# Mutating a nanobody against a potassium channel domain-containing protein

The target is a potassium channel domain-containing protein.

Target sequence: MTPIDKFKLIVIVALLYGFIYSRMDPEEFGFSSPLDPYYFSFTTMSSVGYGDSSPKTDRAKLLVMTQQVFIFGEILKLLMFKRKSK

Starting nanobody, numbered sequentially along the chain: QVQLVESGGGLVQAGGSLRLSCAASRSDVEVFPMGWYRQAPGKQRELVADILRRGTTNYADSVKGRFTIARDNAKNTAYLQMNSLKPEDTAVYYCNALLRLGFLTLLWGQGTQVTVSS

This is the structural model for those sequences.
């Protein structure tokens, strides 16, 4: 997978998680505007934690953890990539 | 179509009281946080108070102890009780609410004038 394809995947997954968060009760995260679920998804995916929103319920925490496991796995794959002269 | 309908504004003498109401035009939609904002001439709009669906409230420092926000979830209506009014409270008051209309949607009311005479 090219770096561009991996970037597209990460953006798509961030948008999918944002949509999932937008369908949940906003009070489970402290959302106050329509963009907040998507902003929260992107900040979670980028490991930036401004703290404006955070999961408040156990089910919200678990869902966020699945997103964090996904991005950790993608980062690990990038770090394990080696260039070889062949 | 859903609208926020504001009422209860007007002219009042300093020390008086007013009660603002903000109702969603439909009661069959989910309404989450509701809030009141105000904008005085020549000033930026500021948060006055907001209230979560579960009842948690937040107030600006300038109105704590004088204003009380409440909501009736069955009517999708928020109320702002304004006591001990000061001329400095003179502004256009706007309500907003976060609703689910398919997607999350933030709606604003048209605003209601509150004027406090000395």
């Amino acid at each position: 997978m090219t770096p561009i394809d991996k970037f597209k995947l990460i953006v798509i997954v961030a948008l999918l998680y944002g949509f999932i968060y937008s369908r949940m009760d906003p009070e489970e995260f402290g959302f106050s505007s329509p963009l907040d679920p998507y902003y929260f998804s992107f900040t979670t995916m980028s490991s930036v934690g401004y703290g404006d929103s955070s999961p408040k319920t156990d089910r919200a925490k678990l869902l966020v953890m699945t997103q964090q496991v996904f991005i950790f796995g993608e980062i690990l794959k990038l770090l394990m990539f080696k260039r070889k002269s062949k | 179509q859903v609208q926020l309908v504001e009422s209860g504004g007007g002219l009042v003498q300093a020390g008086g009281s007013l009660r603002l109401s903000c109702a969603a035009s439909r009661s069959d939609v989910e309404v989450f946080p509701m809030g009141w904002y105000r904008q005085a001439p020549g000033k930026q709009r500021e948060l006055v108070a907001d209230i979560l669906r579960r009842g948690t409230t937040n107030y600006a420092d300038s109105v704590k102890g004088r204003f009380t926000i409440a909501r009736d979830n069955a009517k999708n209506t928020a109320y702002l009780q304004m006591n001990s009014l000061k001329p400095e409270d003179t502004a256009v008051y706007y309500c907003n609410a976060l609703l689910r209309l398919g997607f999350l949607t933030l709606l604003w009311g048209q605003g209601t004038q509150v004027t406090v005479s000395s």

All structures and outcomes described here are computed predictions, and none has been checked in the laboratory.

## Threonine in place of Leu52, tyrosine in place of Arg54

How does the starting design respond to these two CDR2 mutations?

Result: Predicted affinity falls, and the starting design remains the current lead. Leu52 and Arg54 both rest against the target's Glu27, with Arg54 adding a salt bridge and a backbone hydrogen bond. The variant has no reliable docked position. Losing the charge pair and shortening the leucine could each contribute.

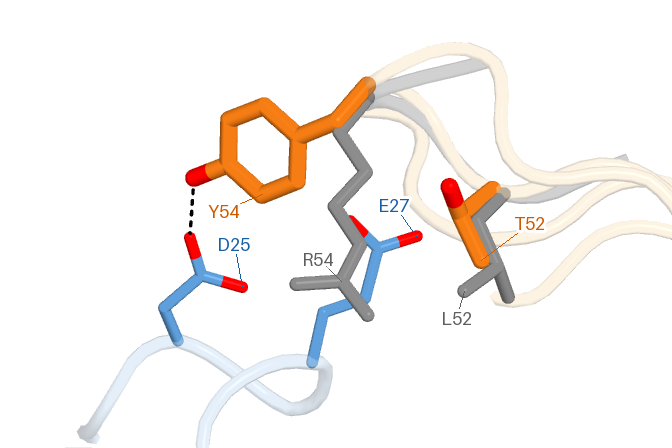
Threonine in place of Leu52 and tyrosine in place of Arg54 near target Asp25 and Glu27, with old side chains gray, new ones orange and target residues blue. Only one of the repeated predictions is pictured each time, with dashes for its possible hydrogen bonds; the text goes by what most predictions agree on, which may be fewer bonds.

## Leucine in place of Phe32 and of Arg100

What do leucines do at these CDR1 and CDR3 positions?

Result: The variant is expected to be a much weaker binder. In the lead, Phe32 lies against target Asp25 and Pro26, while Arg100 hydrogen-bonds to the backbone of target Ser22 and Met24. Leucine's side chain cannot make such bonds and offers less surface than phenylalanine, which may be why no convincing complex emerges.

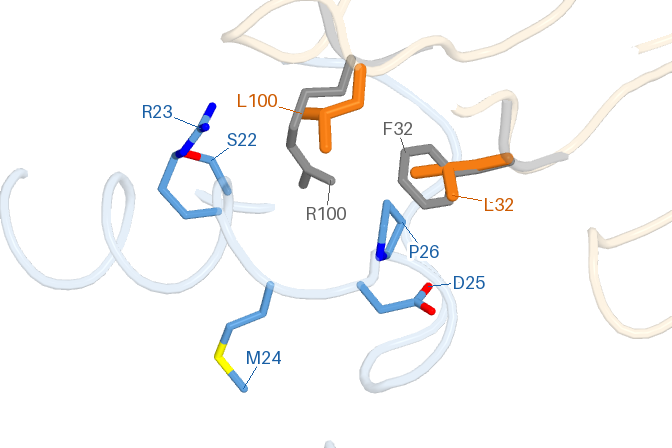
Leucine in place of Phe32 and Arg100, overlaid on the earlier design's pose, with target Ser22 through Pro26.

## Tryptophan in place of Arg53, glutamine in place of Arg100

What happens when CDR2 and CDR3 each exchange an arginine for an uncharged residue?

Result: The pair is predicted to be strongly deleterious. Arg53 bonds through its backbone to target Glu27. Arg100 lies against the target's like-charged Arg23, so removing its charge might seem attractive, yet the variant cannot be placed with confidence. Glutamine may be too short to reproduce arginine's hydrogen bonds, although the bulky tryptophan could also be responsible.

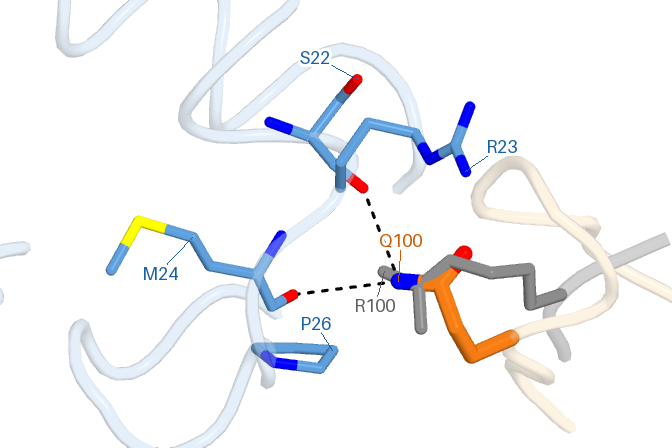
Glutamine in place of Arg100, with target Ser22, Arg23, Met24 and Pro26.

## Tyrosine in place of Phe32, glutamate in place of Leu106

How does the lead fare with a hydroxyl added in CDR1 and an acid in CDR3?

Result: Predicted affinity drops. Tyr32 keeps the phenylalanine's contacts with target Asp25 and Pro26, and Glu106 meets target Pro34 as the leucine did. The contacts alone do not explain the loss, though a charge beside a nonpolar proline ring may be costly.

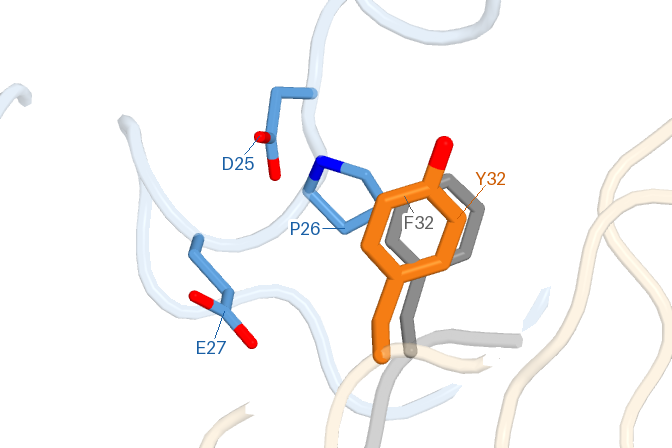
Tyrosine in place of Phe32, with target Asp25, Pro26 and Glu27.

## Tyrosine in place of Phe32, arginine in place of Pro33

What comes of changing these neighbors in CDR1 together?

Result: Predicted affinity rises, and this variant becomes the current lead. Tyr32 again lies on target Asp25 and Pro26. The binder's Pro33 only grazed target Phe31 and Ser32, and Arg33 similarly grazes Glu27 and Ser32, while the binder's Leu104 loses contact with target Ser22. No new bond accounts for the gain. A positive charge may suit this acidic patch, but neither mutation is tested alone.

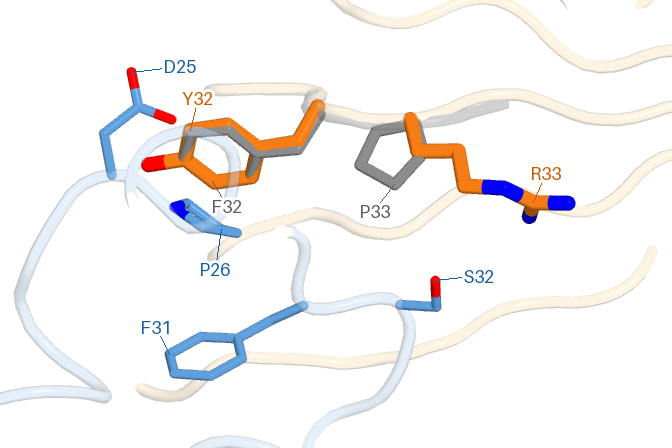
Tyrosine in place of Phe32 and arginine in place of Pro33, with target Asp25, Pro26, Phe31 and Ser32.

## Leucine in place of Gly102 and of Thr105

What is the effect of two more leucines in CDR3?

Result: This variant is expected to be a weaker binder than the current lead. Leu102 retains the glycine's backbone hydrogen bond to target Arg23, and Leu105, like the threonine, only brushes target Pro34. The added bulk gains no evident contact, and the loop may miss glycine's flexibility.

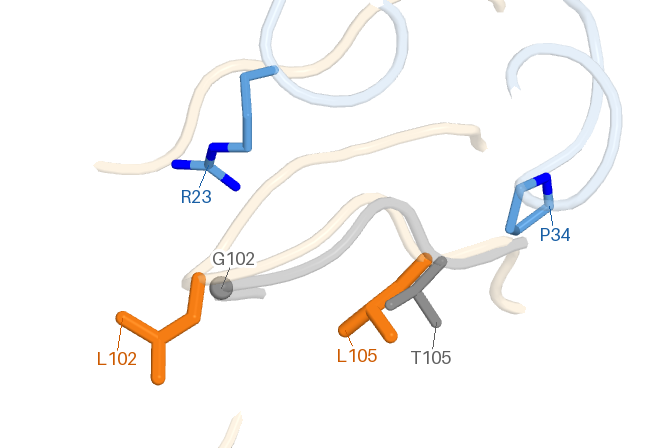
Leucine in place of Gly102 and Thr105, with target Arg23 and Pro34.

## Tyrosine in place of Arg100, glutamate in place of Gly102

How does CDR3 respond to an aromatic ring and a negative charge?

Result: Predicted affinity falls sharply. In the lead, Arg100 and Gly102 hold the target's helix end around Ser22 and Arg23 through hydrogen bonds. Glutamate could in principle pair with Arg23, but the variant finds no dependable binding position. Its loss of Arg100, shared with the other heavy losses so far, suggests that this side chain is an anchor.

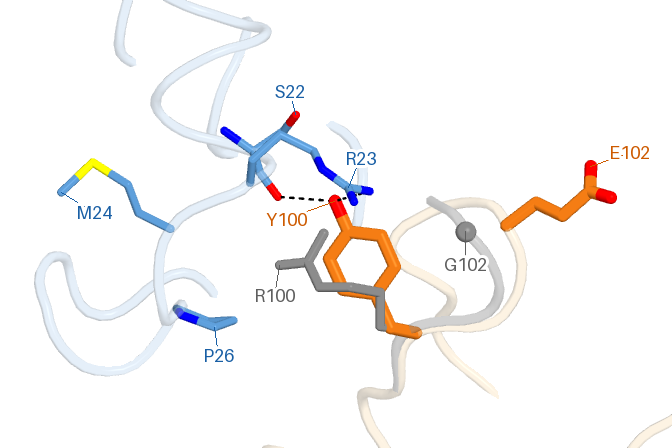
Tyrosine in place of Arg100 and glutamate in place of Gly102, with target Ser22, Arg23, Met24 and Pro26.

## Tyrosine in place of Leu52, glutamine in place of Leu106

What follows when a leucine in CDR2 and another in CDR3 become more polar?

Result: The mutations are predicted to be beneficial, and both join Tyr32 and Arg33 in the new lead. Leu52 touched only target Glu27, whereas Tyr52 spreads over Pro26, Glu27 and Gly30 and hydrogen-bonds to the backbone of Gly30 and Phe31. Gln106 keeps the leucine's contact with target Pro34, adds Ser33 and bonds to the backbone of Ser32. Both side chains appear to suit a target loop whose backbone polar groups are available.

Other binder residues adjust. Arg54 moves its salt bridge from target Glu27 to Asp25, and Thr56 gains hydrogen bonds to Glu27. Arg53 gives up its backbone bond to Glu27, and Arg100 its bond to target Met24.

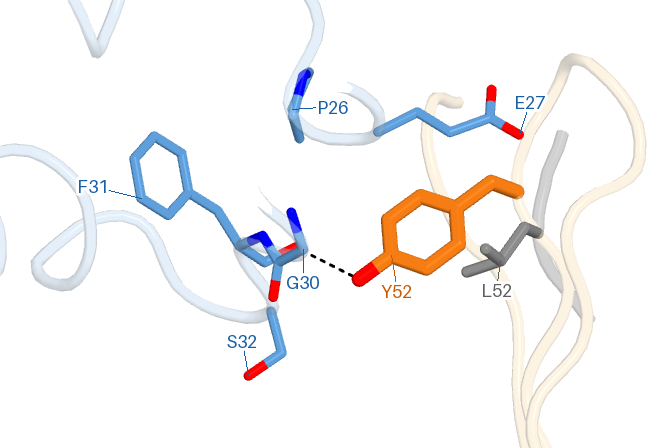
Tyrosine in place of Leu52, with target Pro26, Glu27, Gly30, Phe31 and Ser32.

## Tyrosine in place of Arg53, threonine in place of Leu98

How do these hydroxyl-bearing residues perform in CDR2 and CDR3?

Result: A much weaker binder is expected. The lead's Arg53 forms a salt bridge with target Asp25, while Tyr53 merely skims Glu27. Leu98 spans target Pro26, Ser32, Ser33 and Pro34, but Thr98 reaches only Ser32. Its new hydrogen bond to that backbone, and a contact gained between Leu104 and target Pro37, apparently cannot repay the lost packing and charge pair.

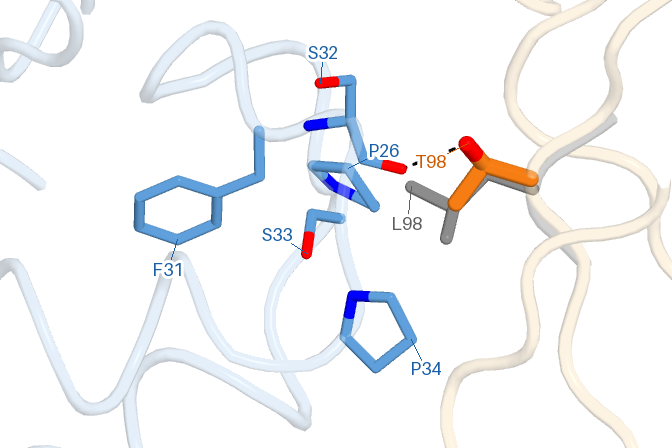
Threonine in place of Leu98, with target Pro26 and Phe31 through Pro34.

## Isoleucine in place of Leu98, leucine in place of Arg100

Where do these two aliphatic substitutions in CDR3 leave the design?

Result: Predicted affinity falls steeply. No trustworthy complex is modelled. Isoleucine branches closer to the backbone than leucine and may fit poorly between target Pro26 and Pro34. However, leucine at 100 also removes the hydrogen bond to target Ser22, so isoleucine's own effect is unknown.

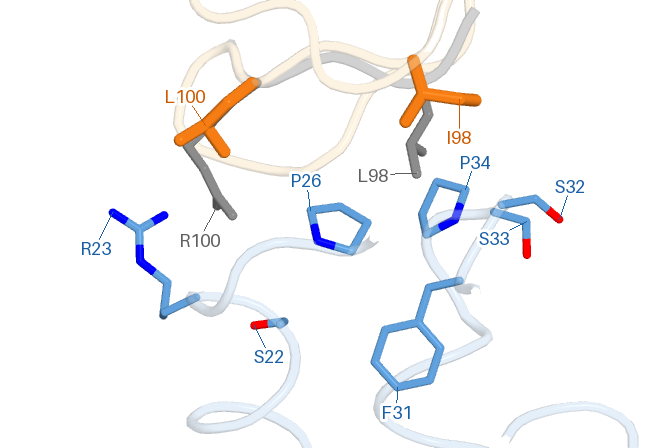
Isoleucine in place of Leu98 and leucine in place of Arg100, with target Ser22, Arg23, Pro26 and Phe31 through Pro34.

## Phenylalanine in place of Tyr52 and of Leu98

What does a plain aromatic ring do at these CDR2 and CDR3 sites?

Result: The combination is predicted to be highly deleterious. Lacking the hydroxyl, Phe52 loses the bonds to target Gly30 and Phe31 and touches only Glu27. Phe98 keeps the leucine's contacts and adds target Phe31, while the binder's Tyr32 leaves target Asp25. The missing hydroxyl is a plausible cause, as is crowding by the larger residue at 98.

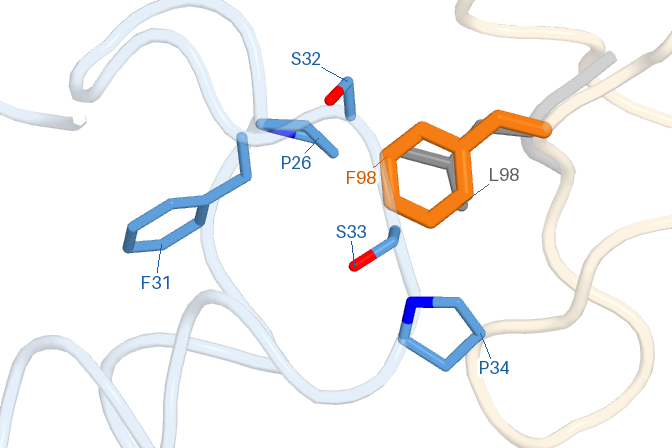
Phenylalanine in place of Leu98, with target Pro26 and Phe31 through Pro34.

## Lysine in place of Arg54, leucine in place of Gln106

What happens when CDR2 swaps one base for another and CDR3 regains its original leucine?

Result: The change is predicted to be about neutral, and the current lead stays. Lys54 reproduces arginine's salt bridge with target Asp25 and its contacts with Glu27. Leu106 keeps only target Pro34, losing Ser33 and the bond to Ser32. That bond seems dispensable, which suggests that Tyr52 supplied more of the earlier gain than Gln106.

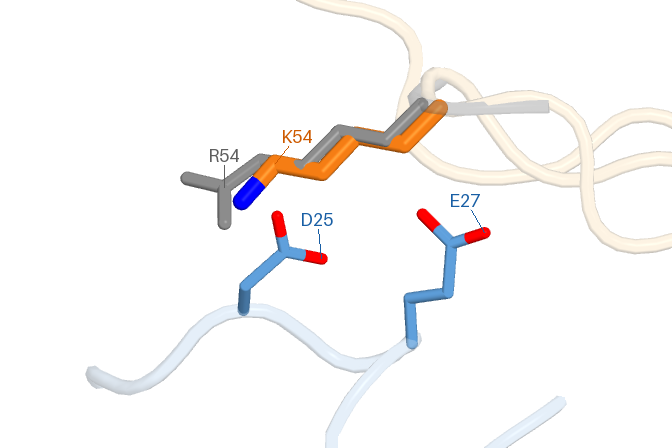
Lysine in place of Arg54, with target Asp25 and Glu27.

## Phenylalanine in place of Tyr52, histidine in place of Leu104

How does the lead take a less polar ring in CDR2 and a polar ring in CDR3?

Result: Predicted affinity drops a long way. Phe52 covers target Pro26, Glu27, Gly30 and Phe31, but without tyrosine's hydrogen bonds. His104 keeps the leucine's contacts with target Pro26 and Pro34 and bonds to the backbone of Ser22. Meanwhile, Arg100 loses its hold on target Ser22 and Arg23, and Gly102 its bond to Arg23, so histidine may be displacing a better arrangement.

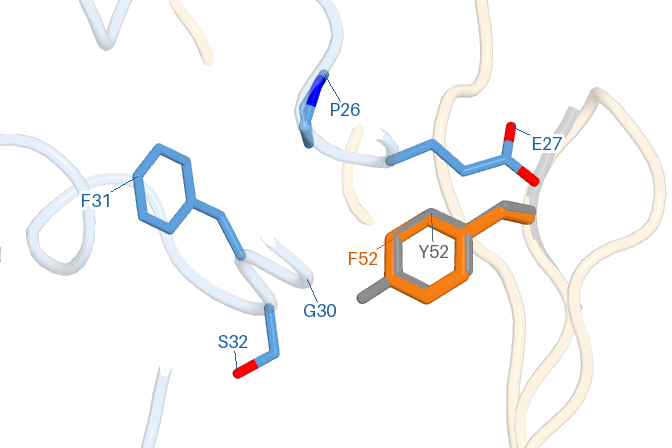
Phenylalanine in place of Tyr52, with target Pro26, Glu27, Gly30, Phe31 and Ser32.

## Leucine in place of Tyr52, glycine in place of Arg54

What is the effect of smaller residues at these CDR2 positions?

Result: The variant is expected to bind far more weakly. Leu52 reaches only target Glu27, and Gly54 keeps the backbone bond to Glu27 but has no side chain to pair with Asp25. Although Arg53 regains its backbone bond to Glu27, Thr56 loses that residue entirely. The CDR2 contacts seem to depend on one another.

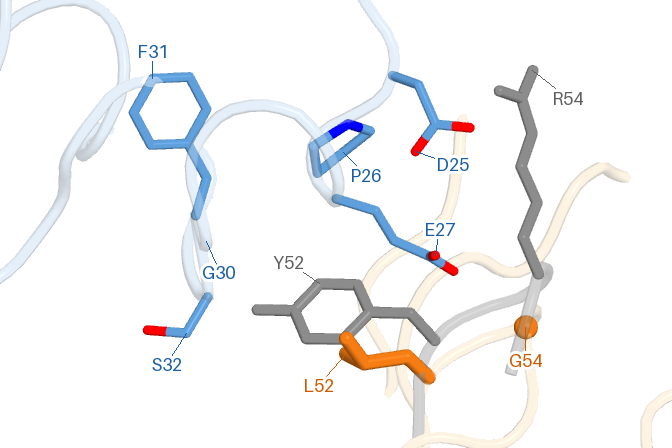
Leucine in place of Tyr52 and glycine in place of Arg54, with target Asp25 through Glu27 and Gly30 through Ser32.

## Asparagine in place of Tyr52, lysine in place of Arg54

How does CDR2 fare with an amide at 52 and a different base at 54?

Result: Predicted affinity falls heavily, and the variant has no credible docked position. Lys54 was tolerated earlier, which points to Asn52 as the likelier cause. Asparagine can form hydrogen bonds, but it lacks the ring that covers target Pro26 and is probably too short to reach the backbone of Gly30 and Phe31.

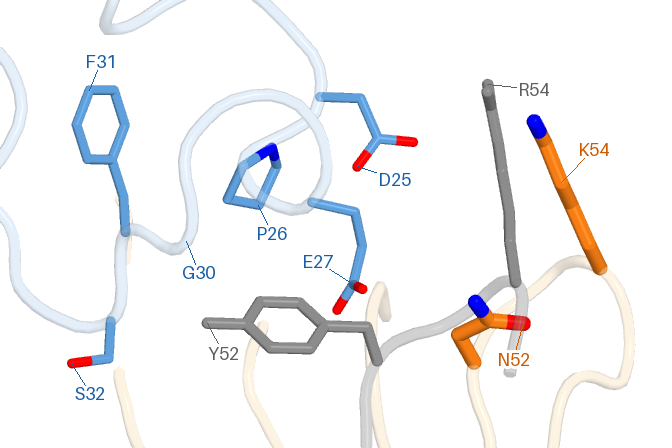
Asparagine in place of Tyr52 and lysine in place of Arg54, with target Asp25 through Glu27 and Gly30 through Ser32.

## Lysine in place of Arg54, serine in place of Thr56

What do these two chemically similar replacements do in CDR2?

Result: Predicted affinity is essentially unchanged, so the current lead is kept. Lys54 again pairs with target Asp25, and Ser56 preserves threonine's packing and hydrogen bonds with target Glu27. The charge and the hydroxyl appear to matter more than the exact side chains carrying them.

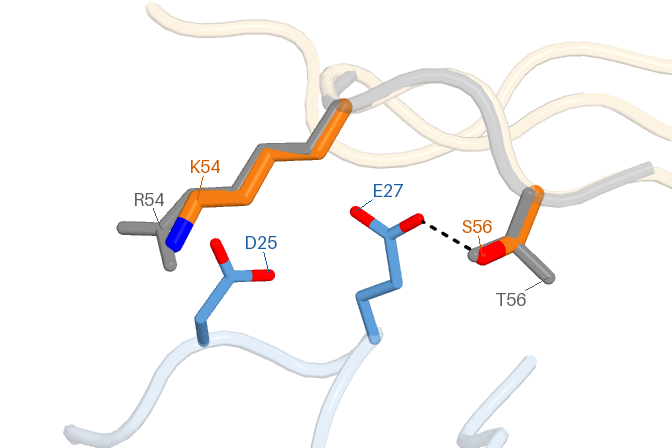
Lysine in place of Arg54 and serine in place of Thr56, with target Asp25 and Glu27.

## Aspartate in place of Gly102, phenylalanine in place of Leu104

What comes of adding an acid and a larger hydrophobe to CDR3?

Result: These mutations are predicted to be strongly deleterious. Asp102 loses glycine's backbone bond to target Arg23 and hardly contacts it, despite their opposite charges. Phe104 adds target Ser22 and Pro37 to the leucine's Pro26 and Pro34. The wider contact does not rescue the variant, perhaps because either mutation distorts the loop.

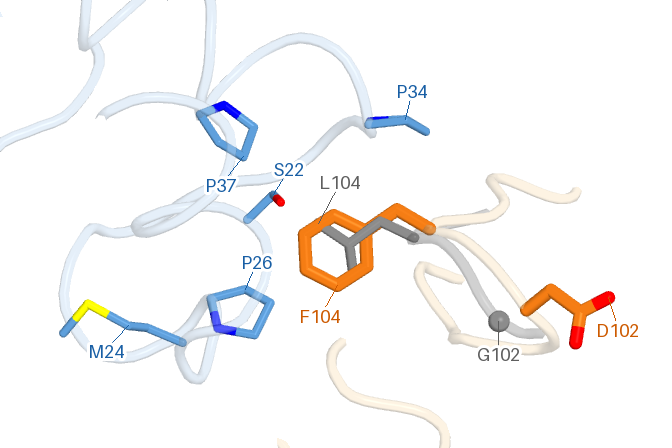
Aspartate in place of Gly102 and phenylalanine in place of Leu104, with target Ser22, Met24, Pro26, Pro34 and Pro37.

## The final design and what the target favors

The best design overall carries tyrosine in place of Phe32, arginine in place of Pro33, tyrosine in place of Leu52 and glutamine in place of Leu106. It is expected to be a much stronger binder than the starting design, though its modelled interface is only moderately confident.

Final sequence: QVQLVESGGGLVQAGGSLRLSCAASRSDVEVYRMGWYRQAPGKQRELVADIYRRGTTNYADSVKGRFTIARDNAKNTAYLQMNSLKPEDTAVYYCNALLRLGFLTQLWGQGTQVTVSS

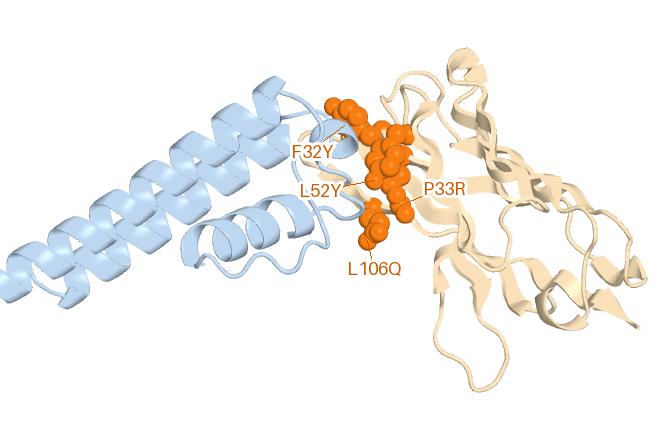
The whole final complex, with the target pale blue, the binder pale orange and the side chains that differ from the start as orange spheres.

Because the mutations came in pairs, preferences at single positions are inferences. In CDR2, the predictions favor tyrosine at 52, with a ring to cover target Pro26 and a hydroxyl to reach the backbone of Gly30 and Phe31. The target's acidic Asp25 and Glu27 suit arginine at binder position 53, arginine or lysine at 54, and threonine or serine at 56. In CDR1, Tyr32 and Arg33 are favored as a pair.

In CDR3, the predictions favor leucines at 98 and 104 against target Pro26 and Pro34, with Arg100 and Gly102 holding target Ser22 and Arg23. Position 106 appears to accept glutamine or leucine.

The predictions argue against replacing Tyr52 or Arg100, removing positive charge from CDR2, resizing the leucines at 98 and 104, or putting acids at 102 and 106. An extra contact or hydrogen bond is not enough if the existing anchors are lost along the way.